User: The target is a MerR family transcriptional regulator from Bacteroidota.

Target sequence: MKTKEFIAVSQLCSHYKVKISFFNELSEVGLIDITTIEQTSYLHQDKINDVEKMIRIHHQLNVNTEGIDVVFNLLQKVDDLQNELTTARNRLRLYENIP

Starting binder: GLSSLSKKEIVKKLSKLFGKSEENMEKLLSKFVEGTRENAARLAEFIAELFARVEELSKEAGESDKKAEELAEDIAEAASLILRLIEEALKEKQ

Backbone model:
């Protein structure tokens, strides 16, 4: 068996109350990478935060897999913008001030 | 304005913005539109709120952060095009 770095997809299905087809569909569109070893499917634990976001999109907006792809992509770009603004703000901190 | 973009033009613009091939983007958007009819109002509201947030972030960027301005323009364009697809999906429900 491999390390603690991987989580069985069946455990994710049970914990988040989604069907295994949900993860298979996400994998088909390239949103997640599933590794299959001896007929058991795994997801790397570093991707759990992304998966949780995708599950929230699914539950809150009731969109199909393609809708998750569209919304997740937009949200990632908004995160990129926020990170860029944080970086720019840090460069200007010395000039901000003082009062 | 209301000058309409064809579906092919929307696919081309979104494929560039999302970094997907035009073929993959067309397949994605076709299924996205098909699945949107049941939840279009909820989804449109979410995308409109996201557009408004991007406009606020763009104001924070100011004129001196060209990279942030370009990101904001790209996101706003993507959100606008997706809203048009949702509106067209609603017209086709009948």
């Amino acid at each position: 068996m491999k390390t603690k770095e991987f989580i069985a997809v069946s455990q994710l299905c049970s914990h988040y109350k989604v069907k295994i087809s949900f993860f298979n569909e996400l994998s088909e569109v390239g949103l997640i990478d599933i590794t299959t070893i001896e007929q058991t499917s795994y997801l790397h634990q570093d991707k759990i935060n992304d998966v949780e976001k995708m599950i929230r999109i699914h539950h809150q907006l009731n969109v199909n897999t393609e809708g998750i792809d569209v919304v997740f992509n937009l949200l990632q770009k908004v995160d990129d913008l926020q990170n860029e603004l944080t970086t720019a703000r840090n460069r200007l901190r010395l000039y901000e001030n003082i009062p | 304005g209301l000058s309409s973009l064809s579906k092919k033009e929307i696919v081309k613009k979104l494929s560039k913005l999302f970094g997907k091939s035009e073929e993959n983007m067309e397949k994605l958007l076709s299924k996205f539109v098909e699945g949107t009819r049941e939840n279009a109002a909820r989804l449109a509201e979410f995308i409109a709120e996201l557009f408004a947030r991007v406009e606020e972030l763009s104001k924070e960027a100011g004129e001196s952060d060209k990279k942030a301005e370009e990101l904001a323009e790209d996101i706003a364009e993507a959100a606008s095009l997706i809203l048009r697809l949702i509106e067209e999906a609603l017209k086709e429900k009948q």

The structures and binding effects here come from structure prediction, so they are plausible estimates rather than measurements.

The first round is Glu60Leu in the binder, where the glutamate only grazes the target's Leu85. What happens?

Reply: Predicted binding is unchanged, so the starting design remains the running best. The leucine just brushes the target's Arg89, probably too lightly to matter.

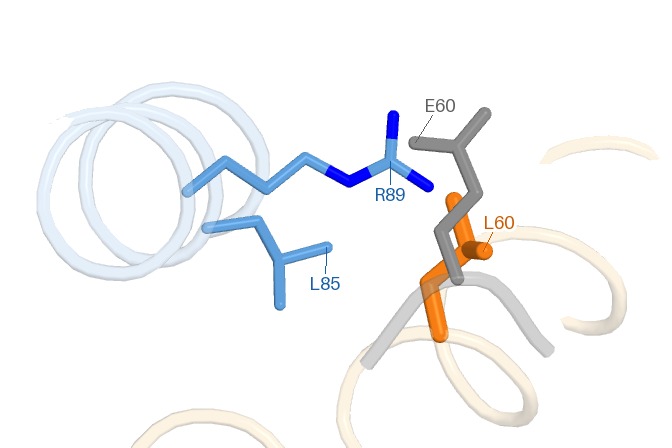
Glu60Leu near the target's Leu85 and Arg89, with the old side chain gray, the new one orange and target residues blue. Each close-up shows one of several predicted models, with close polar atoms joined by dashes; a bond that most other predictions lack is treated as absent in the text.

User: What about Leu28Ile? The leucine, in the binder's second helix, rests against the target's Glu66, Asp69 and Val70.

Reply: The modelled interaction gets stronger, and this becomes the running best. Isoleucine keeps Glu66 and Asp69 but loses Val70, while the binder's Leu17 and Leu50 pick up the target's Lys77 and Leu74. Its different branching may help the helices settle, though other contacts disappear and the cause is unclear.

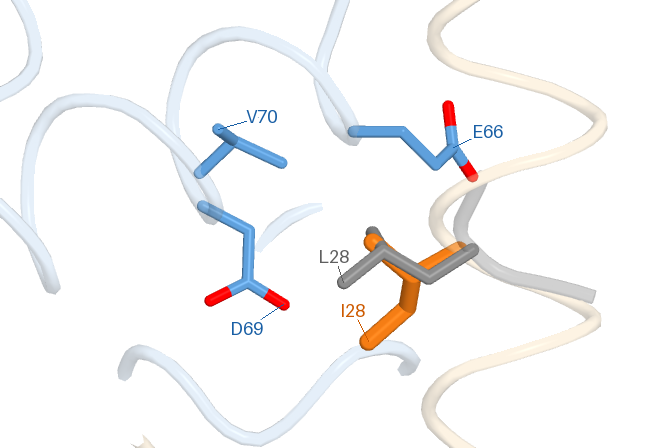
Leu28Ile beside the target's Glu66, Asp69 and Val70.

User: Next is Ile47Phe + Ser64Val + Ala68Val. Ile47 hardly reaches the target's Leu74, Ser64 has no lasting contact, and Ala68 meets the target's Glu84 and Leu85.

Reply: Predicted affinity is higher, and all three join the running best. Phe47 packs against Leu74, Val64 reaches the target's Ala88, Arg89 and Leu92, and Val68 keeps alanine's partners. Larger nonpolar side chains plausibly cover more of the target's hydrophobic surface, but no single mutation can take the credit.

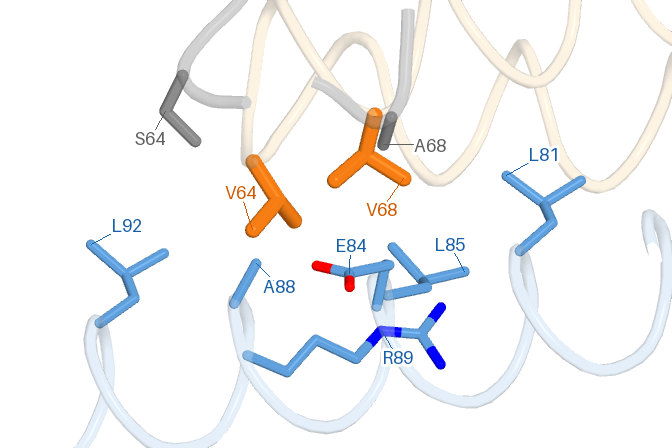
Ser64Val and Ala68Val with the target's Leu81, Glu84, Leu85, Ala88, Arg89 and Leu92.

User: And Leu17Ala? This first-helix leucine lies against the target's Lys77 and hydrogen-bonds to it through the backbone.

Reply: Predicted affinity holds steady, so the running best stands. Alanine gives up the packing but keeps the hydrogen bond, suggesting that the leucine side chain adds little.

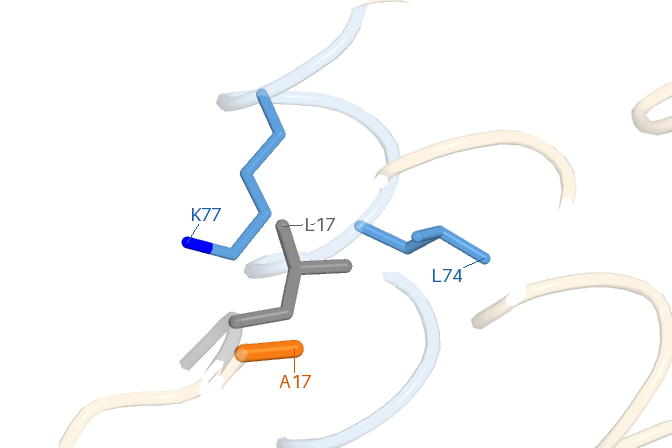
Leu17Ala near the target's Leu74 and Lys77.

User: How does Leu17Tyr + Phe32Met + Ala79Asn fare? Leu17 contacts the target's Lys77, Phe32 covers its Glu66, Gly67 and Val70, and Ala79 skims its Leu74.

Reply: The modelled interaction is about as strong, and the set is not kept. Tyr17 touches Lys77 without the hydrogen bond, and Asn79 meets Leu74. Met32 keeps all three partners, so a flexible nonpolar chain can apparently stand in for the ring.

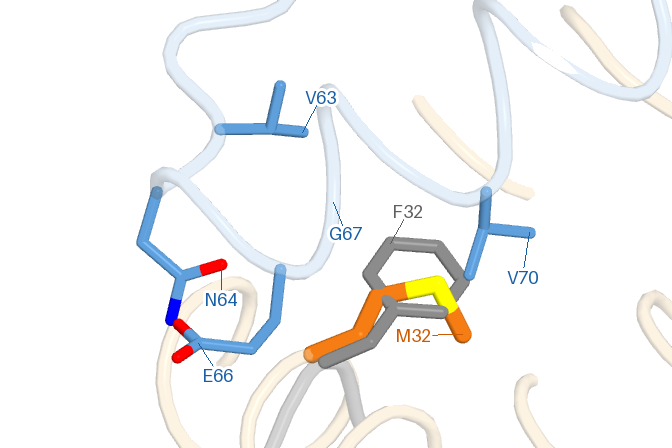
Phe32Met with the target's Val63, Asn64, Glu66, Gly67 and Val70.

User: Lys20Arg alters a binder loop residue that forms a salt bridge with the target's Asp69. What follows?

Reply: Predicted binding stays the same, and lysine remains. Arginine makes the same bridge, so either positive group seems to serve.

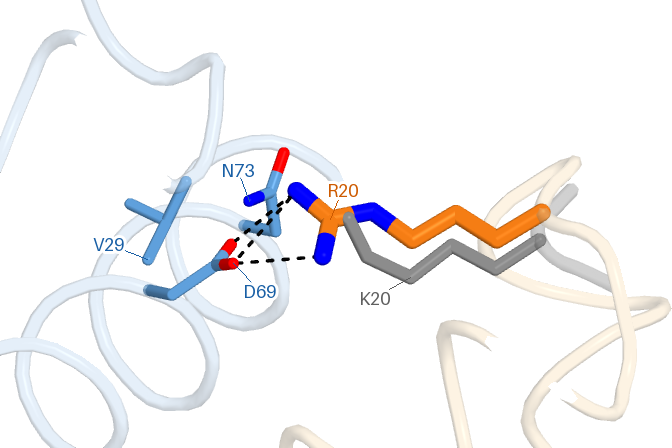
Lys20Arg with the target's Val29, Asp69 and Asn73.

User: Now take Phe32Tyr + Phe47Ile + Ile75Phe. On the target, Phe32 covers Glu66, Gly67 and Val70, Phe47 touches Leu74, and Ile75 sits against Lys77, Val78 and Leu81.

Reply: Predicted binding is much weaker, and the set is dropped. Tyr32 loses Gly67, Ile47 still touches Leu74, and Phe75 trades Leu81 for Leu74. The binder's Asn39 also loses its hydrogen bond to the target's Leu61 backbone. A buried hydroxyl at 32 or extra bulk at 75 could disturb the fit, but these effects cannot be separated.

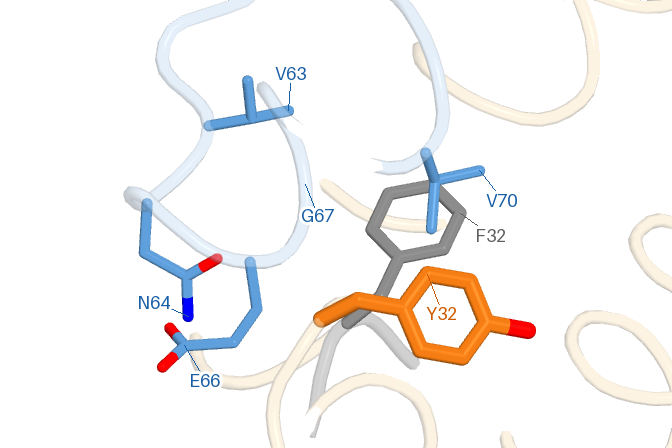
Phe32Tyr with the target's Val63, Asn64, Glu66, Gly67 and Val70.

User: What of Phe18Asp + Leu29Phe + Lys31Gln? Phe18 contacts the target's Asn73, Leu74 and Lys77, and Leu29 grazes its Val70. Lys31 touches its Glu66 and makes a backbone hydrogen bond with its Asn64.

Reply: There is no real change in predicted affinity, so the running best stays. Gln31 and Phe29 preserve the old contacts. Asp18 keeps only Asn73 and sits near the like-charged Asp69 of the target. The binder's Leu14 now reaches Leu74 and may compensate.

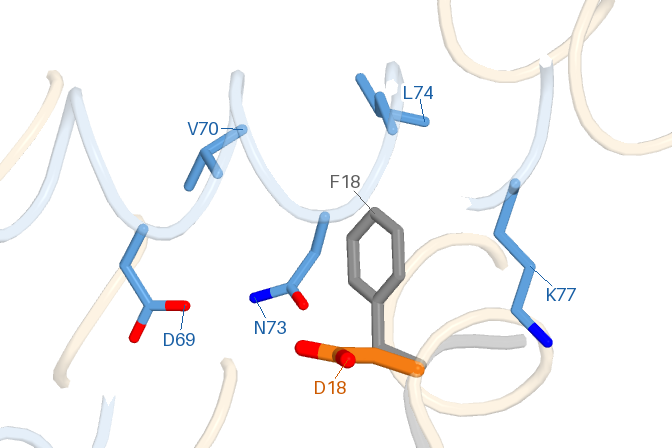
Phe18Asp with the target's Asp69, Val70, Asn73, Leu74 and Lys77.

User: And Val11Ile + Lys20Arg + Arg42Lys? Val11 has no stable target contact, Lys20 pairs with the target's Asp69, and Arg42 leans on its Leu61.

Reply: These leave predicted binding unchanged and are not carried forward. Ile11 makes no lasting contact either, and Arg20 keeps the bridge. Lys42 retains Leu61 and adds a hydrogen bond to the target's Gln60 backbone, with no evident net benefit.

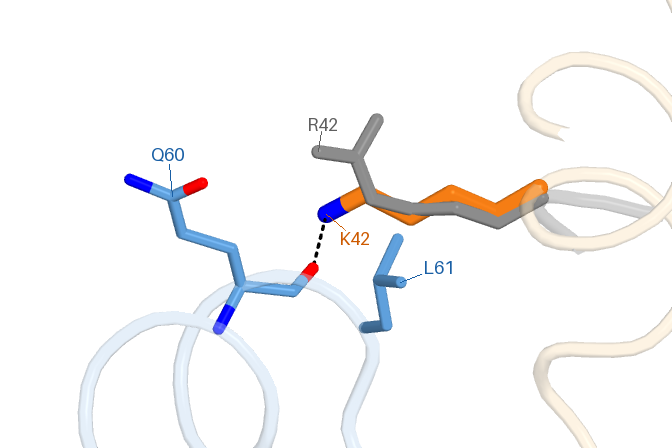
Arg42Lys beside the target's Gln60 and Leu61.

User: What does Arg37Leu do, at a binder loop position with no consistent target contact?

Reply: The modelled interaction is unaffected, and arginine stays. Leucine also finds no partner, so its hydrophobic surface presumably goes unused.

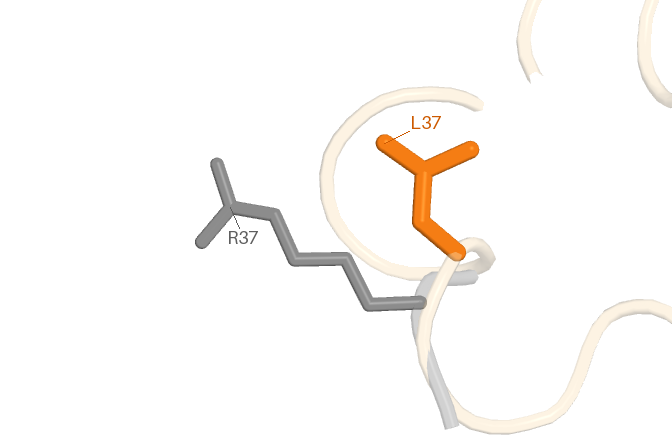
Arg37Leu, with no target residue close enough to be drawn.

User: How about Leu71Met, where the binder's fourth helix meets the target's Leu81?

Reply: Predicted affinity is similar, so leucine is retained. Methionine keeps Leu81 and extends to the target's Asp80 and Glu84, but those charged neighbours probably offer a nonpolar chain little.

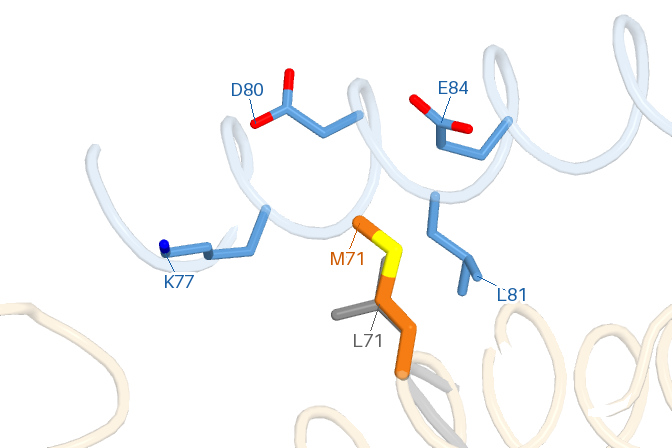
Leu71Met with the target's Lys77, Asp80, Leu81 and Glu84.

User: Next comes Phe18Arg + Phe32Ser + Phe47Thr. On the target, Phe18 touches Asn73, Leu74 and Lys77, Phe32 touches Glu66, Gly67 and Val70, and Phe47 touches Leu74.

Reply: The modelled interaction gets far weaker, and the running best stands. The binder cannot be placed reliably, so new contacts are unknown. Replacing three rings with polar groups likely strips away too much hydrophobic packing. Position 18 accepted aspartate earlier, which casts more suspicion on 32 and 47.

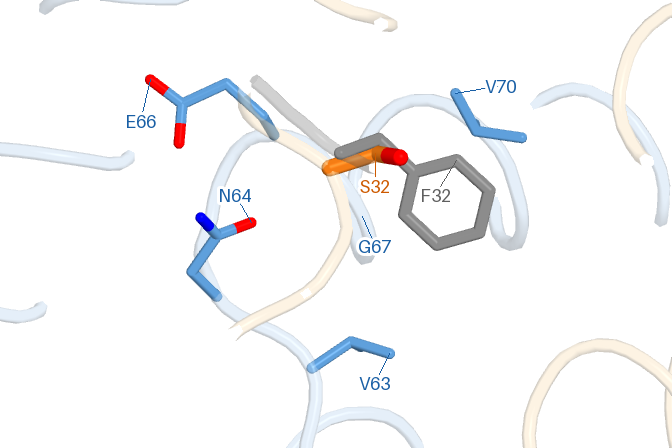
Phe32Ser with the target's Val63, Asn64, Glu66, Gly67 and Val70.

User: What about Phe32Asn + Asn39Gln + Val68His? Phe32 covers the target's Glu66, Gly67 and Val70, Asn39 hydrogen-bonds to the backbone of its Leu61 and Asn62, and Val68 meets its Glu84 and Leu85.

Reply: Predicted affinity is sharply lower, and none is kept. No dependable arrangement emerges for reading contacts. Polar groups at 32 and 68 may suit their nonpolar partners poorly, and the longer glutamine may misplace the amide that bonded to the backbone.

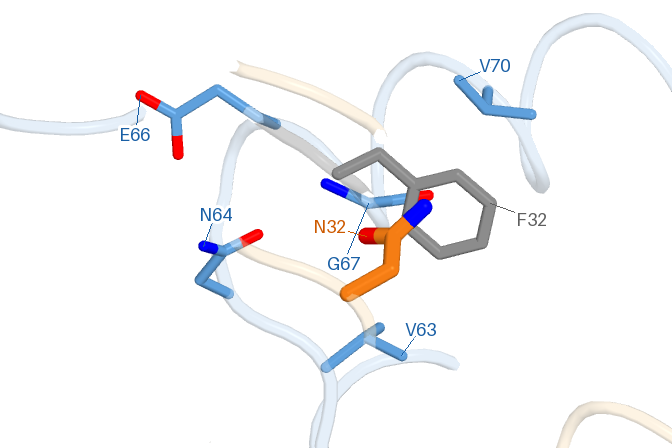
Phe32Asn with the target's Val63, Asn64, Glu66, Gly67 and Val70.

User: Leu43Trp + Phe46Leu + Arg53Tyr all lie in the binder's third helix. On the target, Leu43 contacts Leu61 and Val63, Phe46 contacts Leu61, Val71 and Leu75, and Arg53 brushes Val78 and Gln82. What results?

Reply: Predicted binding is reduced, so the set is discarded. Trp43 adds Val71, and Tyr53 packs against both its neighbours, hydrogen-bonding to Gln82. However, Leu46 only grazes Leu61, and the binder's Asn39 loses both hydrogen bonds. Those losses seem to outweigh the gains.

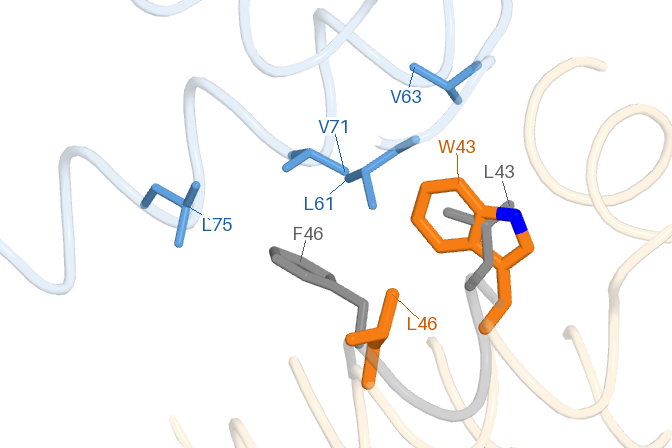
Leu43Trp and Phe46Leu with the target's Leu61, Val63, Val71 and Leu75.

User: And Lys31Glu + Val68Ala + Ile75Leu? On the target, Lys31 engages Asn64 and Glu66, Val68 meets Glu84 and Leu85, and Ile75 lies against Lys77, Val78 and Leu81.

Reply: The modelled interaction gets weaker, and the running best is retained. Glu31 loses the Asn64 hydrogen bond and leaves Glu66, perhaps through charge repulsion. Ala68 only skims Leu81 and Leu85, while Leu75 of the binder loses Leu81. Looser packing along the fourth helix may share the blame.

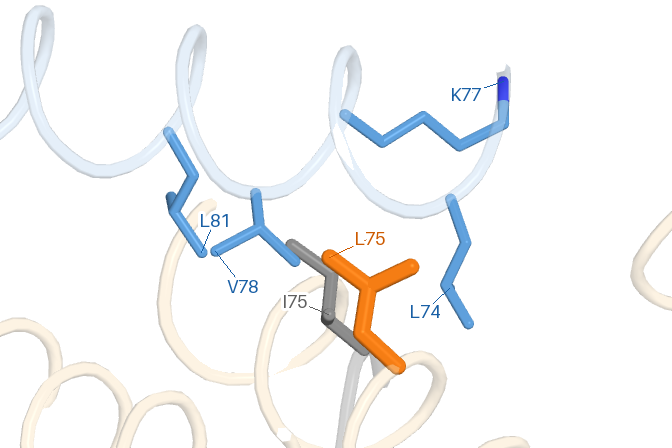
Ile75Leu with the target's Leu74, Lys77, Val78 and Leu81.

User: What happens with Leu17Trp + Phe46Gln + Asp65Ile? Leu17 contacts the target's Lys77, Phe46 its Leu61, Val71 and Leu75, and Asp65 its Ala88.

Reply: Predicted binding is greatly reduced, and the set is left behind. The binder's placement is too uncertain to assign contacts. Since position 17 tolerated alanine and tyrosine, polar glutamine in the hydrophobic site at 46 is a likely culprit, though it is not isolated.

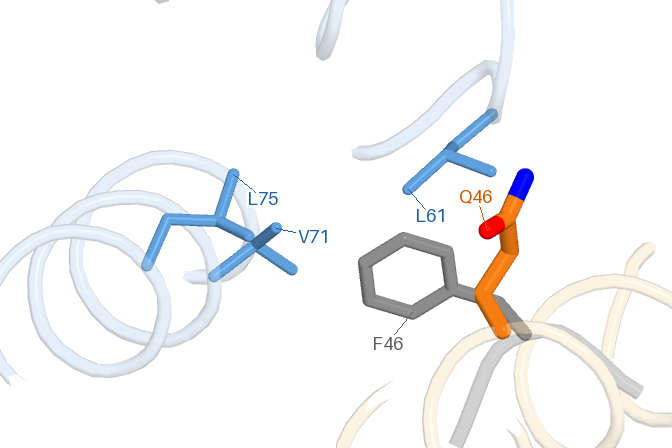
Phe46Gln with the target's Leu61, Val71 and Leu75.

User: Which design is best overall, and what does this target want?

Reply: The best carries Leu28Ile + Ile47Phe + Ser64Val + Ala68Val. Its predicted binding is stronger than the starting design's, and its interface is modelled with confidence.

Final binder: GLSSLSKKEIVKKLSKLFGKSEENMEKILSKFVEGTRENAARLAEFFAELFARVEELSKEAGEVDKKVEELAEDIAEAASLILRLIEEALKEKQ

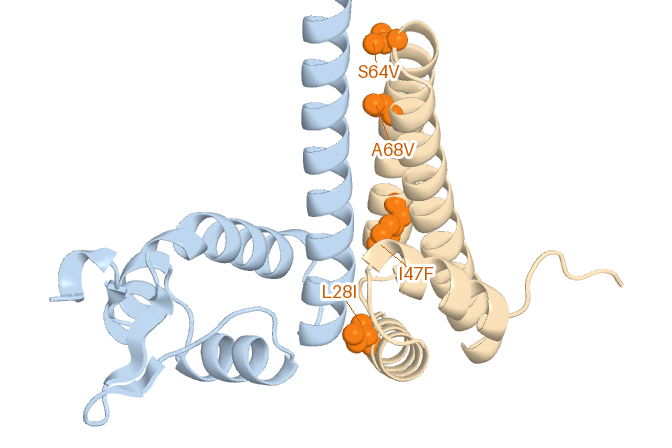
The whole final complex, with the target pale blue, the binder pale orange and side chains differing from the start as orange spheres.

The predictions favor a long nonpolar binder face. Phe32, or methionine, covers the target's Gly67 and Val70, with Ile28 against its Glu66 and Asp69. Leu43 and Phe46 cover the target's Leu61, Val63, Val71 and Leu75, and Phe47 meets its Leu74. Branched Ile75, Val68 and Val64 follow the target's helix from Lys77 to Leu92.

Among polar contacts, they favor keeping Asn39 against the target's backbone at Leu61 and Asn62, and lysine or arginine at binder position 20 opposite the target's Asp69. Binder positions 17, 18, 37 and 71 appear more forgiving.

They disfavor polar side chains at binder positions 32, 46, 47 and 68, shrinking Phe46 or Val68, replacing Ile75, and putting an acid at 31 near the target's Glu66. These cautions all rest on combined mutations, so each is an inference.